# Designing a nanobody against a methylated-DNA--[protein]-cysteine S-methyltransferase

The target is the methylated-DNA--[protein]-cysteine S-methyltransferase of Candidatus Bathyarchaeota archaeon RBG_13_60_20.

Target sequence: MKLRFHRFHTAFGEFAVVWDHSEKIKKVYLPGKSVSLKRDFPSAEPAVSPNISSTSEDIIRFLDGRDVRFNLGLVALEECSSFQRRVLLAEYGIPRGYVSTYRRIAEHVGSPGGSRAVGGALSGNPFPIIIPCHRAVRSDGGLGGYQGGLEMKKRLLAMEGVGLTRNKVNMKLVYY

Starting nanobody, numbered sequentially along the chain: EVQLVESGGGLVQAGGSLRLSCVASGITSNLLLMAWYRQPPGNERDWVATINLDGTFYADSVKGRFTVSRDNAKNTLYLQMNSLEPEDTATYYCWDILRQIWGQGTLVTVSS

Predicted complex (target, then binder):
Amino acid sequence: MKLRFHRFHTAFGEFAVVWDHSEKIKKVYLPGKSVSLKRDFPSAEPAVSPNISSTSEDIIRFLDGRDVRFNLGLVALEECSSFQRRVLLAEYGIPRGYVSTYRRIAEHVGSPGGSRAVGGALSGNPFPIIIPCHRAVRSDGGLGGYQGGLEMKKRLLAMEGVGLTRNKVNMKLVYY
Amino acid sequence: EVQLVESGGGLVQAGGSLRLSCVASGITSNLLLMAWYRQPPGNERDWVATINLDGTFYADSVKGRFTVSRDNAKNTLYLQMNSLEPEDTATYYCWDILRQIWGQGTLVTVSS
Repeated sequence: MKLRFHRFHTAFGEFAVVWDHSEKIKKVYLPGKSVSLKRDFPSAEPAVSPNISSTSEDIIRFLDGRDVRFNLGLVALEECSSFQRRVLLAEYGIPRGYVSTYRRIAEHVGSPGGSRAVGGALSGNPFPIIIPCHRAVRSDGGLGGYQGGLEMKKRLLAMEGVGLTRNKVNMKLVYY
Repeated sequence: EVQLVESGGGLVQAGGSLRLSCVASGITSNLLLMAWYRQPPGNERDWVATINLDGTFYADSVKGRFTVSRDNAKNTLYLQMNSLEPEDTATYYCWDILRQIWGQGTLVTVSS
């Protein structure tokens, strides 16, 4: 019921997380996106706990280029729709240094032909970085979109060893 | 102020080798996440190689011929380019991924 938020600085800029009394993260705001925090969560108050501090430090380390494994027990996945949750879990399973496509993720979660719905689910990902939605690209190798903008998506992928040639990802790196 | 300066470019015959250097100045920490890009004449910048905490990664067109490395004591990133082909002709740039800083570039011309 009572929501809290915690702001912290990373190499990519200022993040914010909104979290509940169970210490579950309900929303991760990428740099430049937390301007809507008080509109989205008007009763949220500033606070941090040891678990939220630890998760925030893991995001900082991830964005410094370290291989970080996030505990999904820390995010409120149960509040996502069944379809979005399946998409987010499939996305979480894509290892660092790999990508997948919206079409292959759709096939993987049992919704062949649902690539646009997958894109919608990923654009609404409440937990970017923790669930690495930057690792989904188009079937032609083009980047598609990203909540943090395409410059941030390119940086995240390059940091993970996934570069672009002619603005396209090497499709040999496709997972699923 | 952090700056990256590439050097080592020049004219080389096909089959030859060059070693590019990218020297960083104005930094107080290691060069942990770095990349090489190249811009062929009249084209966009294409990724060549990345060095990160996990290892090194290469574009398919340069695998087995190019090697990226770094010397953190000298704040220098290297690109060893062997078996050069005319298609490798480009301006080569280093990129600090975390700081979002590009070098000014060094021209490599490979003649047939």

Every structure and effect on binding here is a computed estimate, presumably reasonable but never measured.

## CDR3 and the helix around target Arg155

Q: For binding to the target, is a candidate with binder Ala59 to Glu and Ile97 to Glu an upgrade or a downgrade?

A: A large predicted downgrade, so the starting nanobody remains the working design. Binder Ala59, in CDR2, has no lasting contact with the target. Ile97, in CDR3, rests against target Ala158 and Met159 and hydrogen-bonds through its backbone to Arg155 of the same helix. The candidate cannot be placed reliably on the target. A charge beside those nonpolar side chains is a plausible cause, though the replacements are not tested separately.

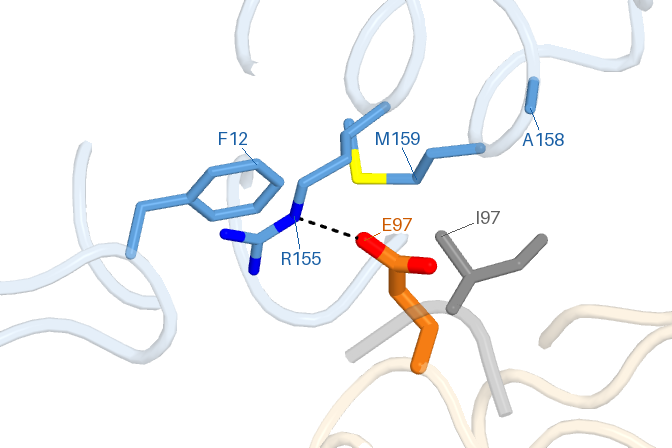
Binder Ile97 to Glu, with the old side chain gray, the new one orange, and target Phe12, Arg155, Ala158 and Met159 blue. In every panel, a dashed line is a polar contact in that particular model; the text goes by what most predictions agree on, which may be fewer bonds.

Q: Would binder Trp95 to Gln make a stronger or a weaker candidate?

A: Weaker, the prediction suggests. This CDR3 tryptophan lies against target Arg155, and with glutamine the binding arrangement becomes uncertain. An indole ring offers arginine a broad, electron-rich face, which a small amide probably cannot replace.

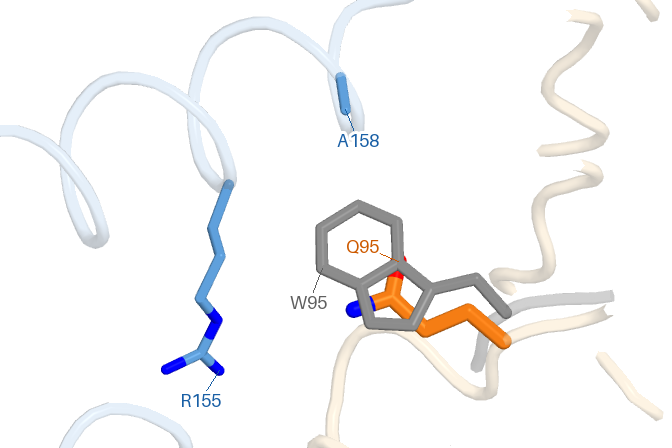
Binder Trp95 to Gln beside target Arg155 and Ala158.

Q: With Ile97 to Asp and Leu98 to Trp, does the binder hold the target more tightly than the working design does?

A: No, far less tightly, as modelled. Binder Ile97 normally covers target Ala158 and Met159, while binder Leu98 touches target Asp64, and both backbones bond to target Arg155. No dependable complex emerges for the candidate. The new charge, the added bulk or both could unsettle this stretch of CDR3.

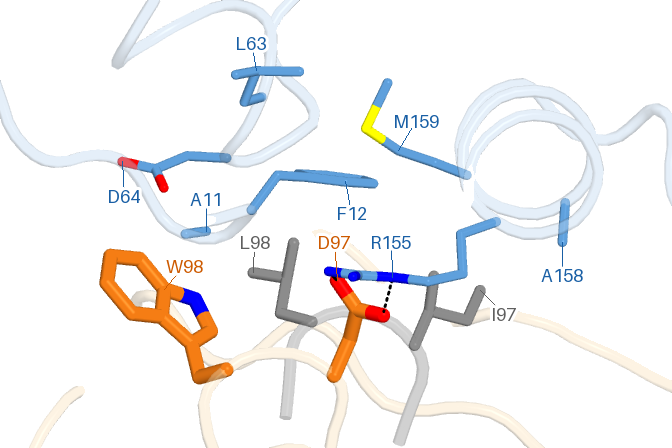
Binder Ile97 to Asp and Leu98 to Trp, with target Ala11, Asp64, Arg155, Ala158 and Met159.

## CDR2 and CDR3 on neighbouring target patches

Q: After Leu53 to Ile, does the binder engage the target more or less avidly?

A: Apparently neither; predicted binding is about the same, and the working design keeps leucine. Either side chain at this CDR2 position leans on target Arg66, consistent with their equal size and similar chemistry.

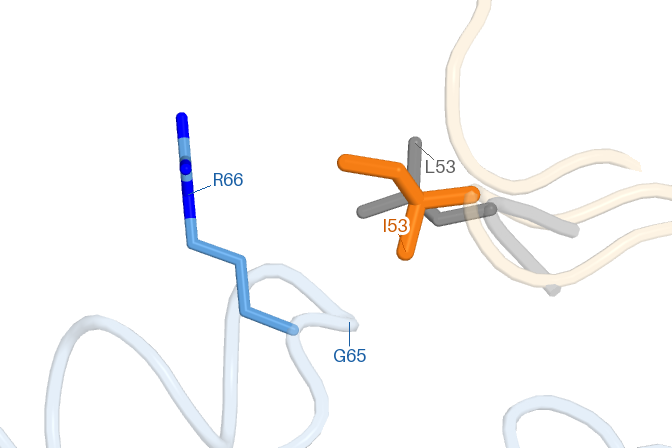
Binder Leu53 to Ile near target Gly65 and Arg66.

Q: In deciding what to keep, should we expect binder Ile97 to Arg to bind worse than the working design?

A: Yes, far worse in the prediction. Isoleucine fits against target Ala158 and Met159, whereas the arginine candidate finds no convincing placement. This time position 97 alone is responsible. A long, positive side chain probably suits neither the nonpolar patch nor nearby target Arg155.

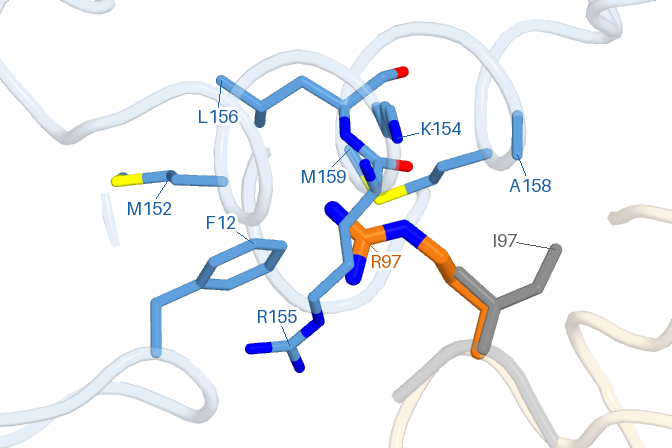
Binder Ile97 to Arg, overlaid on the earlier design's pose, with target Arg155, Ala158 and Met159.

Q: So if we introduce Leu98 to Ile in the binder, does binding go down?

A: No, predicted binding rises greatly, and this becomes the working design. The side chain trades target Asp64 for Ala11, while its backbone keeps the bond to target Arg155. Alanine's methyl group is plausibly a better partner for a hydrocarbon than aspartate is. CDR2 also gains contacts: binder Thr50 with target Met159, binder Leu53 with target Asp64, and binder Asp54 with target Arg66. Part of the benefit may therefore come from the whole nanobody settling differently.

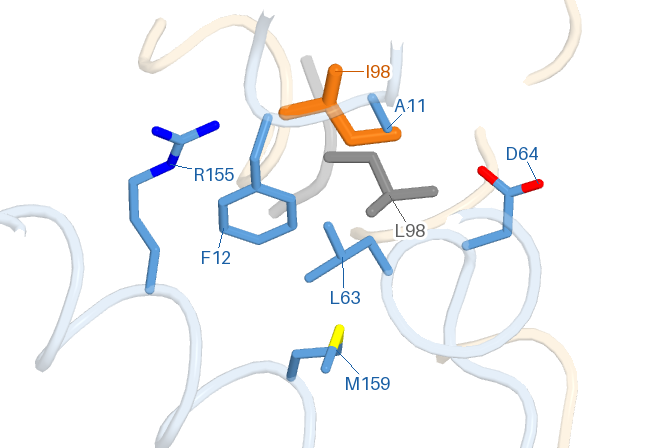
Binder Leu98 to Ile among target Ala11, Phe12, Asp64 and Arg155.

## CDR1 and CDR2 near target Asp64 to Arg66

Q: Is binder Leu53 to Phe an upgrade or a downgrade?

A: A computed downgrade. Leucine touches target Asp64 and Arg66, and phenylalanine touches Gly65 and Arg66 instead. Binder Ile97 gains contact with target Met159, but binder Leu33, Thr50 and Asp54 lose their packing against target Asp64, Met159 and Arg66, respectively. The larger ring may nudge its neighbours away from their partners.

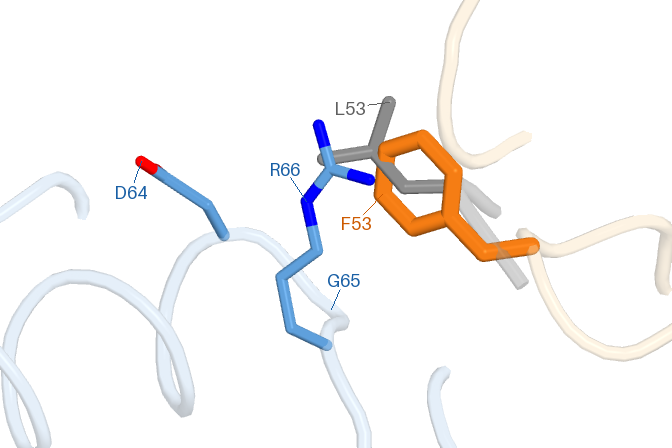
Binder Leu53 to Phe beside target Asp64, Gly65 and Arg66.

Q: Would binder Leu33 to Val with Asn52 to Leu make a stronger or a weaker candidate?

A: Weaker, by prediction. In CDR1, Val33 still reaches target Met159 but gives up Asp64. Binder Asn52 hydrogen-bonds to the backbone of target Met159, whereas leucine, lacking a polar group, simply rests against target Gly65 and Met159. Binder Phe57 picks up target Glu160, but binder Thr50 and Leu53 lose packing. Either the shorter reach or the missing hydrogen bond could explain the decline.

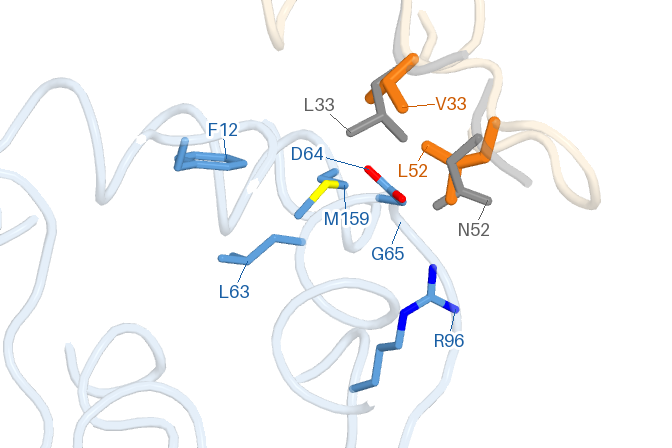
Binder Leu33 to Val and Asn52 to Leu, with target Asp64, Gly65 and Met159.

## The loops around target Ala158 and Met159

Q: With Thr50 to Arg and Ile97 to Met, does the binder hold the target more tightly?

A: No, it is predicted to hold far less tightly. In the working design, binder Thr50 hydrogen-bonds to the backbone of target Ala158 and touches Met159, while binder Ile97 lies against target Arg155 and Ala158. The candidate has no trustworthy bound structure. Arginine may be too large for threonine's place, but this pair alone cannot apportion the loss.

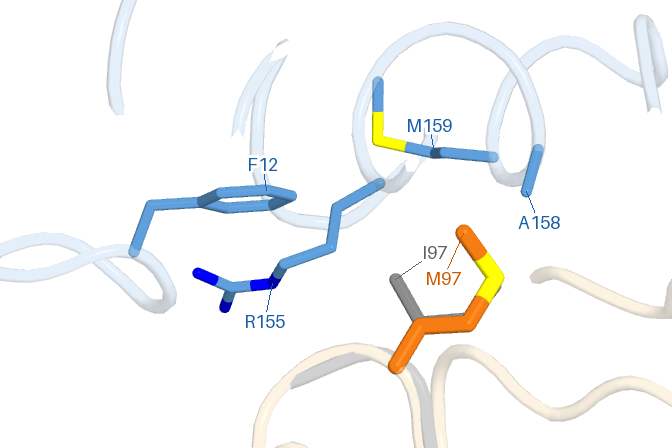
Binder Ile97 to Met, overlaid on the earlier design's pose, with target Arg155, Ala158 and Met159.

Q: After Ile97 to Met alone, does the binder engage more or less avidly?

A: Less avidly, as computed. Methionine keeps the backbone bond to target Arg155 and the contact with Ala158, but shifts its packing from Arg155 to Met159. Binder Asn52 also gains target Gly65. Being nonpolar is apparently not enough, and isoleucine's compact, branched shape may matter. The milder loss also suggests that Thr50 to Arg adds harm in the preceding pair.

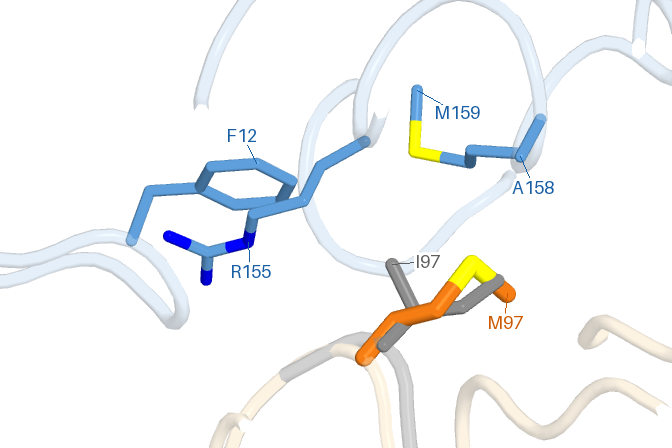
Binder Ile97 to Met beside target Phe12, Arg155, Ala158 and Met159.

Q: Should a binder with Leu33 to Phe and Ile98 to Asp bind worse than the working design?

A: Yes, it is expected to bind much worse. Binder Leu33 normally meets target Asp64 and Met159, and binder Ile98 meets target Ala11. The candidate's position is too uncertain to assign new contacts. Crowding by the ring and a charge against a nonpolar surface are both possible causes.

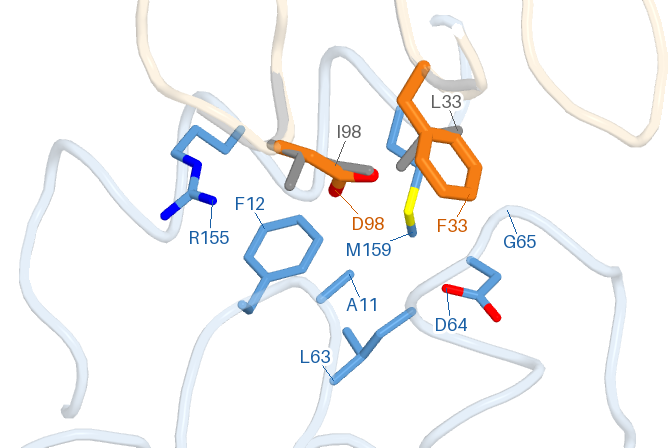
Binder Leu33 to Phe and Ile98 to Asp, overlaid on the earlier design's pose, with target Ala11, Asp64 and Met159.

Q: If we introduce Asp54 to Phe and Ile97 to Tyr in the binder, does binding go down?

A: Yes, predicted binding drops steeply, leaving no reliable complex. Binder Asp54 forms a salt bridge with target Arg96, touches target Arg66 and hydrogen-bonds to the backbone of target Asp67. A phenylalanine side chain can supply neither polar interaction, and tyrosine may be too bulky for isoleucine's place against the target helix. Their separate costs are unknown.

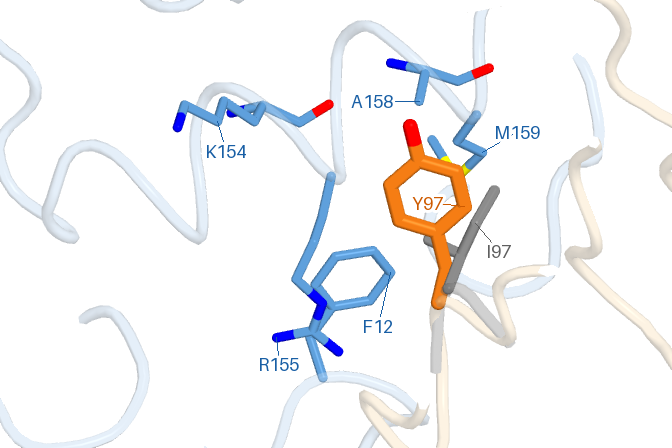
Binder Ile97 to Tyr, overlaid on the earlier design's pose, with target Arg155, Ala158 and Met159.

## The edge of the interface at target Asp64

Q: Now that the binder carries Ile98, is Leu53 to Ile an upgrade or a downgrade?

A: A predicted upgrade, and it joins the working design. The side chain stays against target Arg66 and exchanges Asp64 for Gly65. Phenylalanine makes the same exchange and fares worse, so that contact cannot explain the gain. Isoleucine may simply fit without disturbing its neighbours. The same replacement is neutral in the starting nanobody, so its value appears to depend on the rest of the interface.

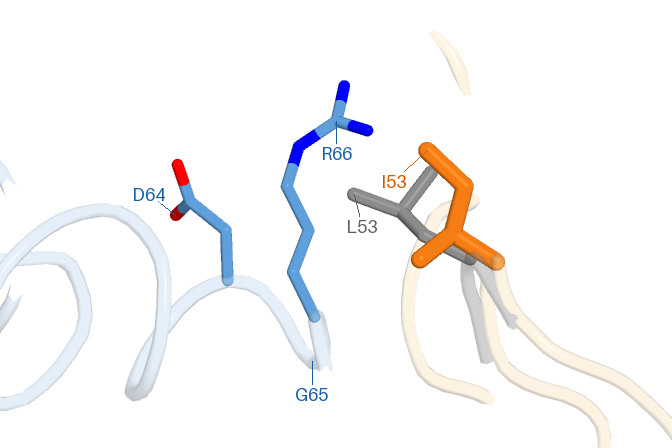
Binder Leu53 to Ile with target Asp64, Gly65 and Arg66.

Q: Would binder Leu32 to Ala make a stronger or a weaker candidate?

A: Neither; it is modelled as about equivalent and is not carried forward. This CDR1 leucine only grazes target Asp64, and alanine has no persistent contact, so there is probably little to lose.

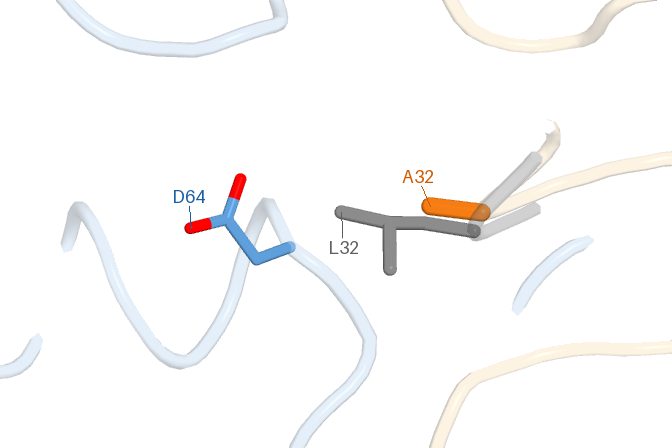
Binder Leu32 to Ala near target Asp64.

## The target helix and the loops beside it

Q: With Trp95 to Glu, does the binder hold the target more tightly?

A: No, far less tightly, according to the prediction. Glutamate might seem a natural partner for target Arg155, yet without the tryptophan lying against that residue, no clear binding arrangement emerges. Together with the glutamine result, this suggests that a broad aromatic surface matters more here than an opposite charge.

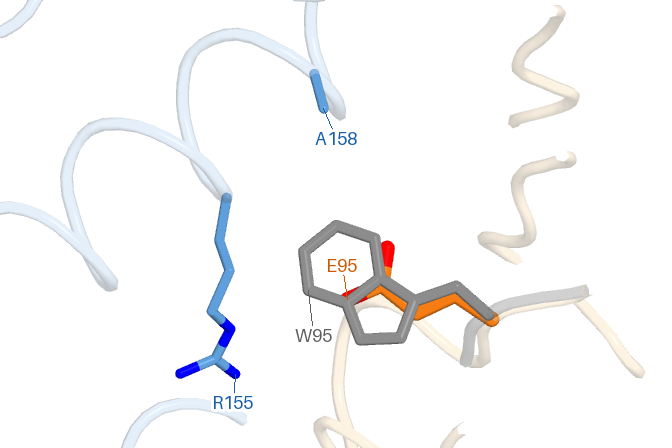
Binder Trp95 to Glu beside target Arg155 and Ala158.

Q: After Leu32 to Asn and Ile98 to Ala, does the binder engage more or less avidly?

A: More avidly, as modelled, and both replacements enter the working design. Binder Asn32 just brushes target Asp64, as leucine does. Binder Ala98 keeps target Ala11 and the backbone bond to Arg155, and adds target Phe12. Binder Leu33 also moves from target Asp64 to Phe12. A smaller residue at 98 may let the loops approach this nonpolar patch more closely, but neither replacement is tested alone, so neither can take the credit.

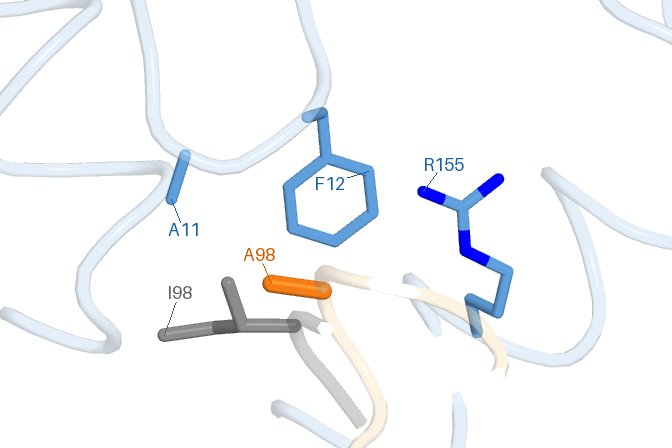
Binder Ile98 to Ala with target Ala11, Phe12 and Arg155.

Q: Should we expect binder Thr50 to Tyr with Phe57 to Trp to bind worse than the working design?

A: Yes, the computed result is far worse. Binder Thr50 sits against target Met159 and bonds to the Ala158 backbone, while binder Phe57 lies over target Gly161. With both enlarged, the nanobody has no credible placement. These positions, close to the target backbone, probably have little spare room, though either replacement could be responsible.

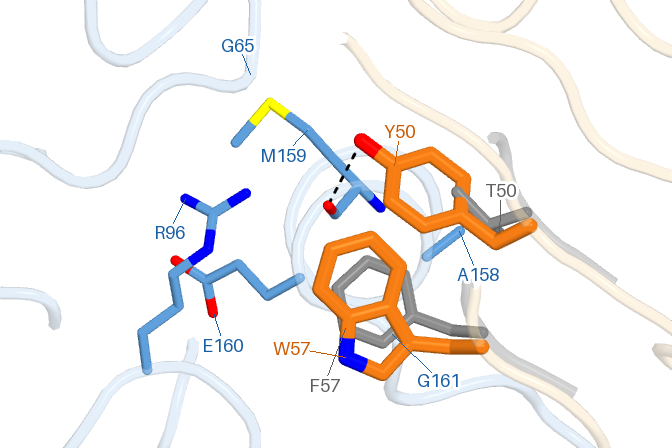
Binder Thr50 to Tyr and Phe57 to Trp, with target Ala158, Met159, Glu160 and Gly161.

## The whole interface

The best design carries Leu32 to Asn, Leu53 to Ile and Leu98 to Ala, the last by way of isoleucine. It is predicted to bind far better than the starting nanobody, with a confidently modelled interface.

Final sequence: EVQLVESGGGLVQAGGSLRLSCVASGITSNLNLMAWYRQPPGNERDWVATINIDGTFYADSVKGRFTVSRDNAKNTLYLQMNSLEPEDTATYYCWDIARQIWGQGTLVTVSS

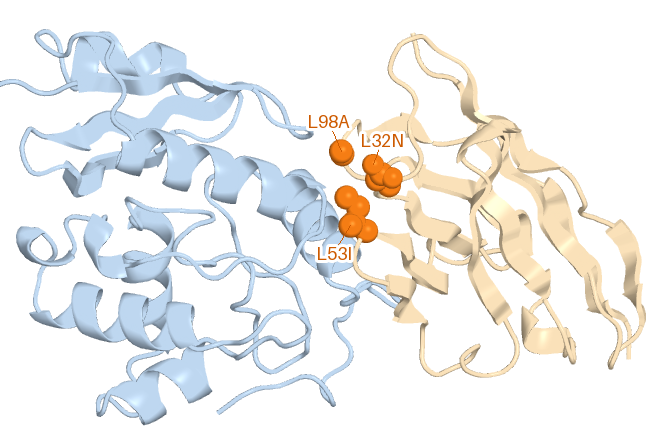
The final complex, with the target pale blue, the binder pale orange and side chains that differ from the start as orange spheres.

The predictions favor a close fit to the target helix bearing Arg155, Ala158 and Met159. In the binder's CDR3, that means tryptophan at 95, isoleucine at 97, and backbone hydrogen bonds from 97 and 98 to target Arg155. Binder position 98 does best with a compact nonpolar residue facing target Ala11: isoleucine or, alongside Asn32, alanine.

In the other binder loops, the predictions favor isoleucine at 53, at least once Leu98 is replaced. They also support keeping Leu33 and Phe57 for packing, Thr50 and Asn52 for hydrogen bonds to the target backbone, and Asp54 for its salt bridge to target Arg96, although that evidence comes from paired replacements. Binder position 32 appears tolerant.

The framework makes modelled contacts too. Binder Asn43, Asp46 and Trp47 follow the target loop from Gly161 to Arg166, and binder Asp60 meets target Asn170 and Lys172. These residues go untested, as does binder Gln100 in CDR3, which touches target Arg155.

The predictions argue against charged or longer side chains at binder position 97, against losing the ring at 95, and against phenylalanine at 53. Less certainly, they also discourage bulk at 50 and either a charge or a large ring at 98.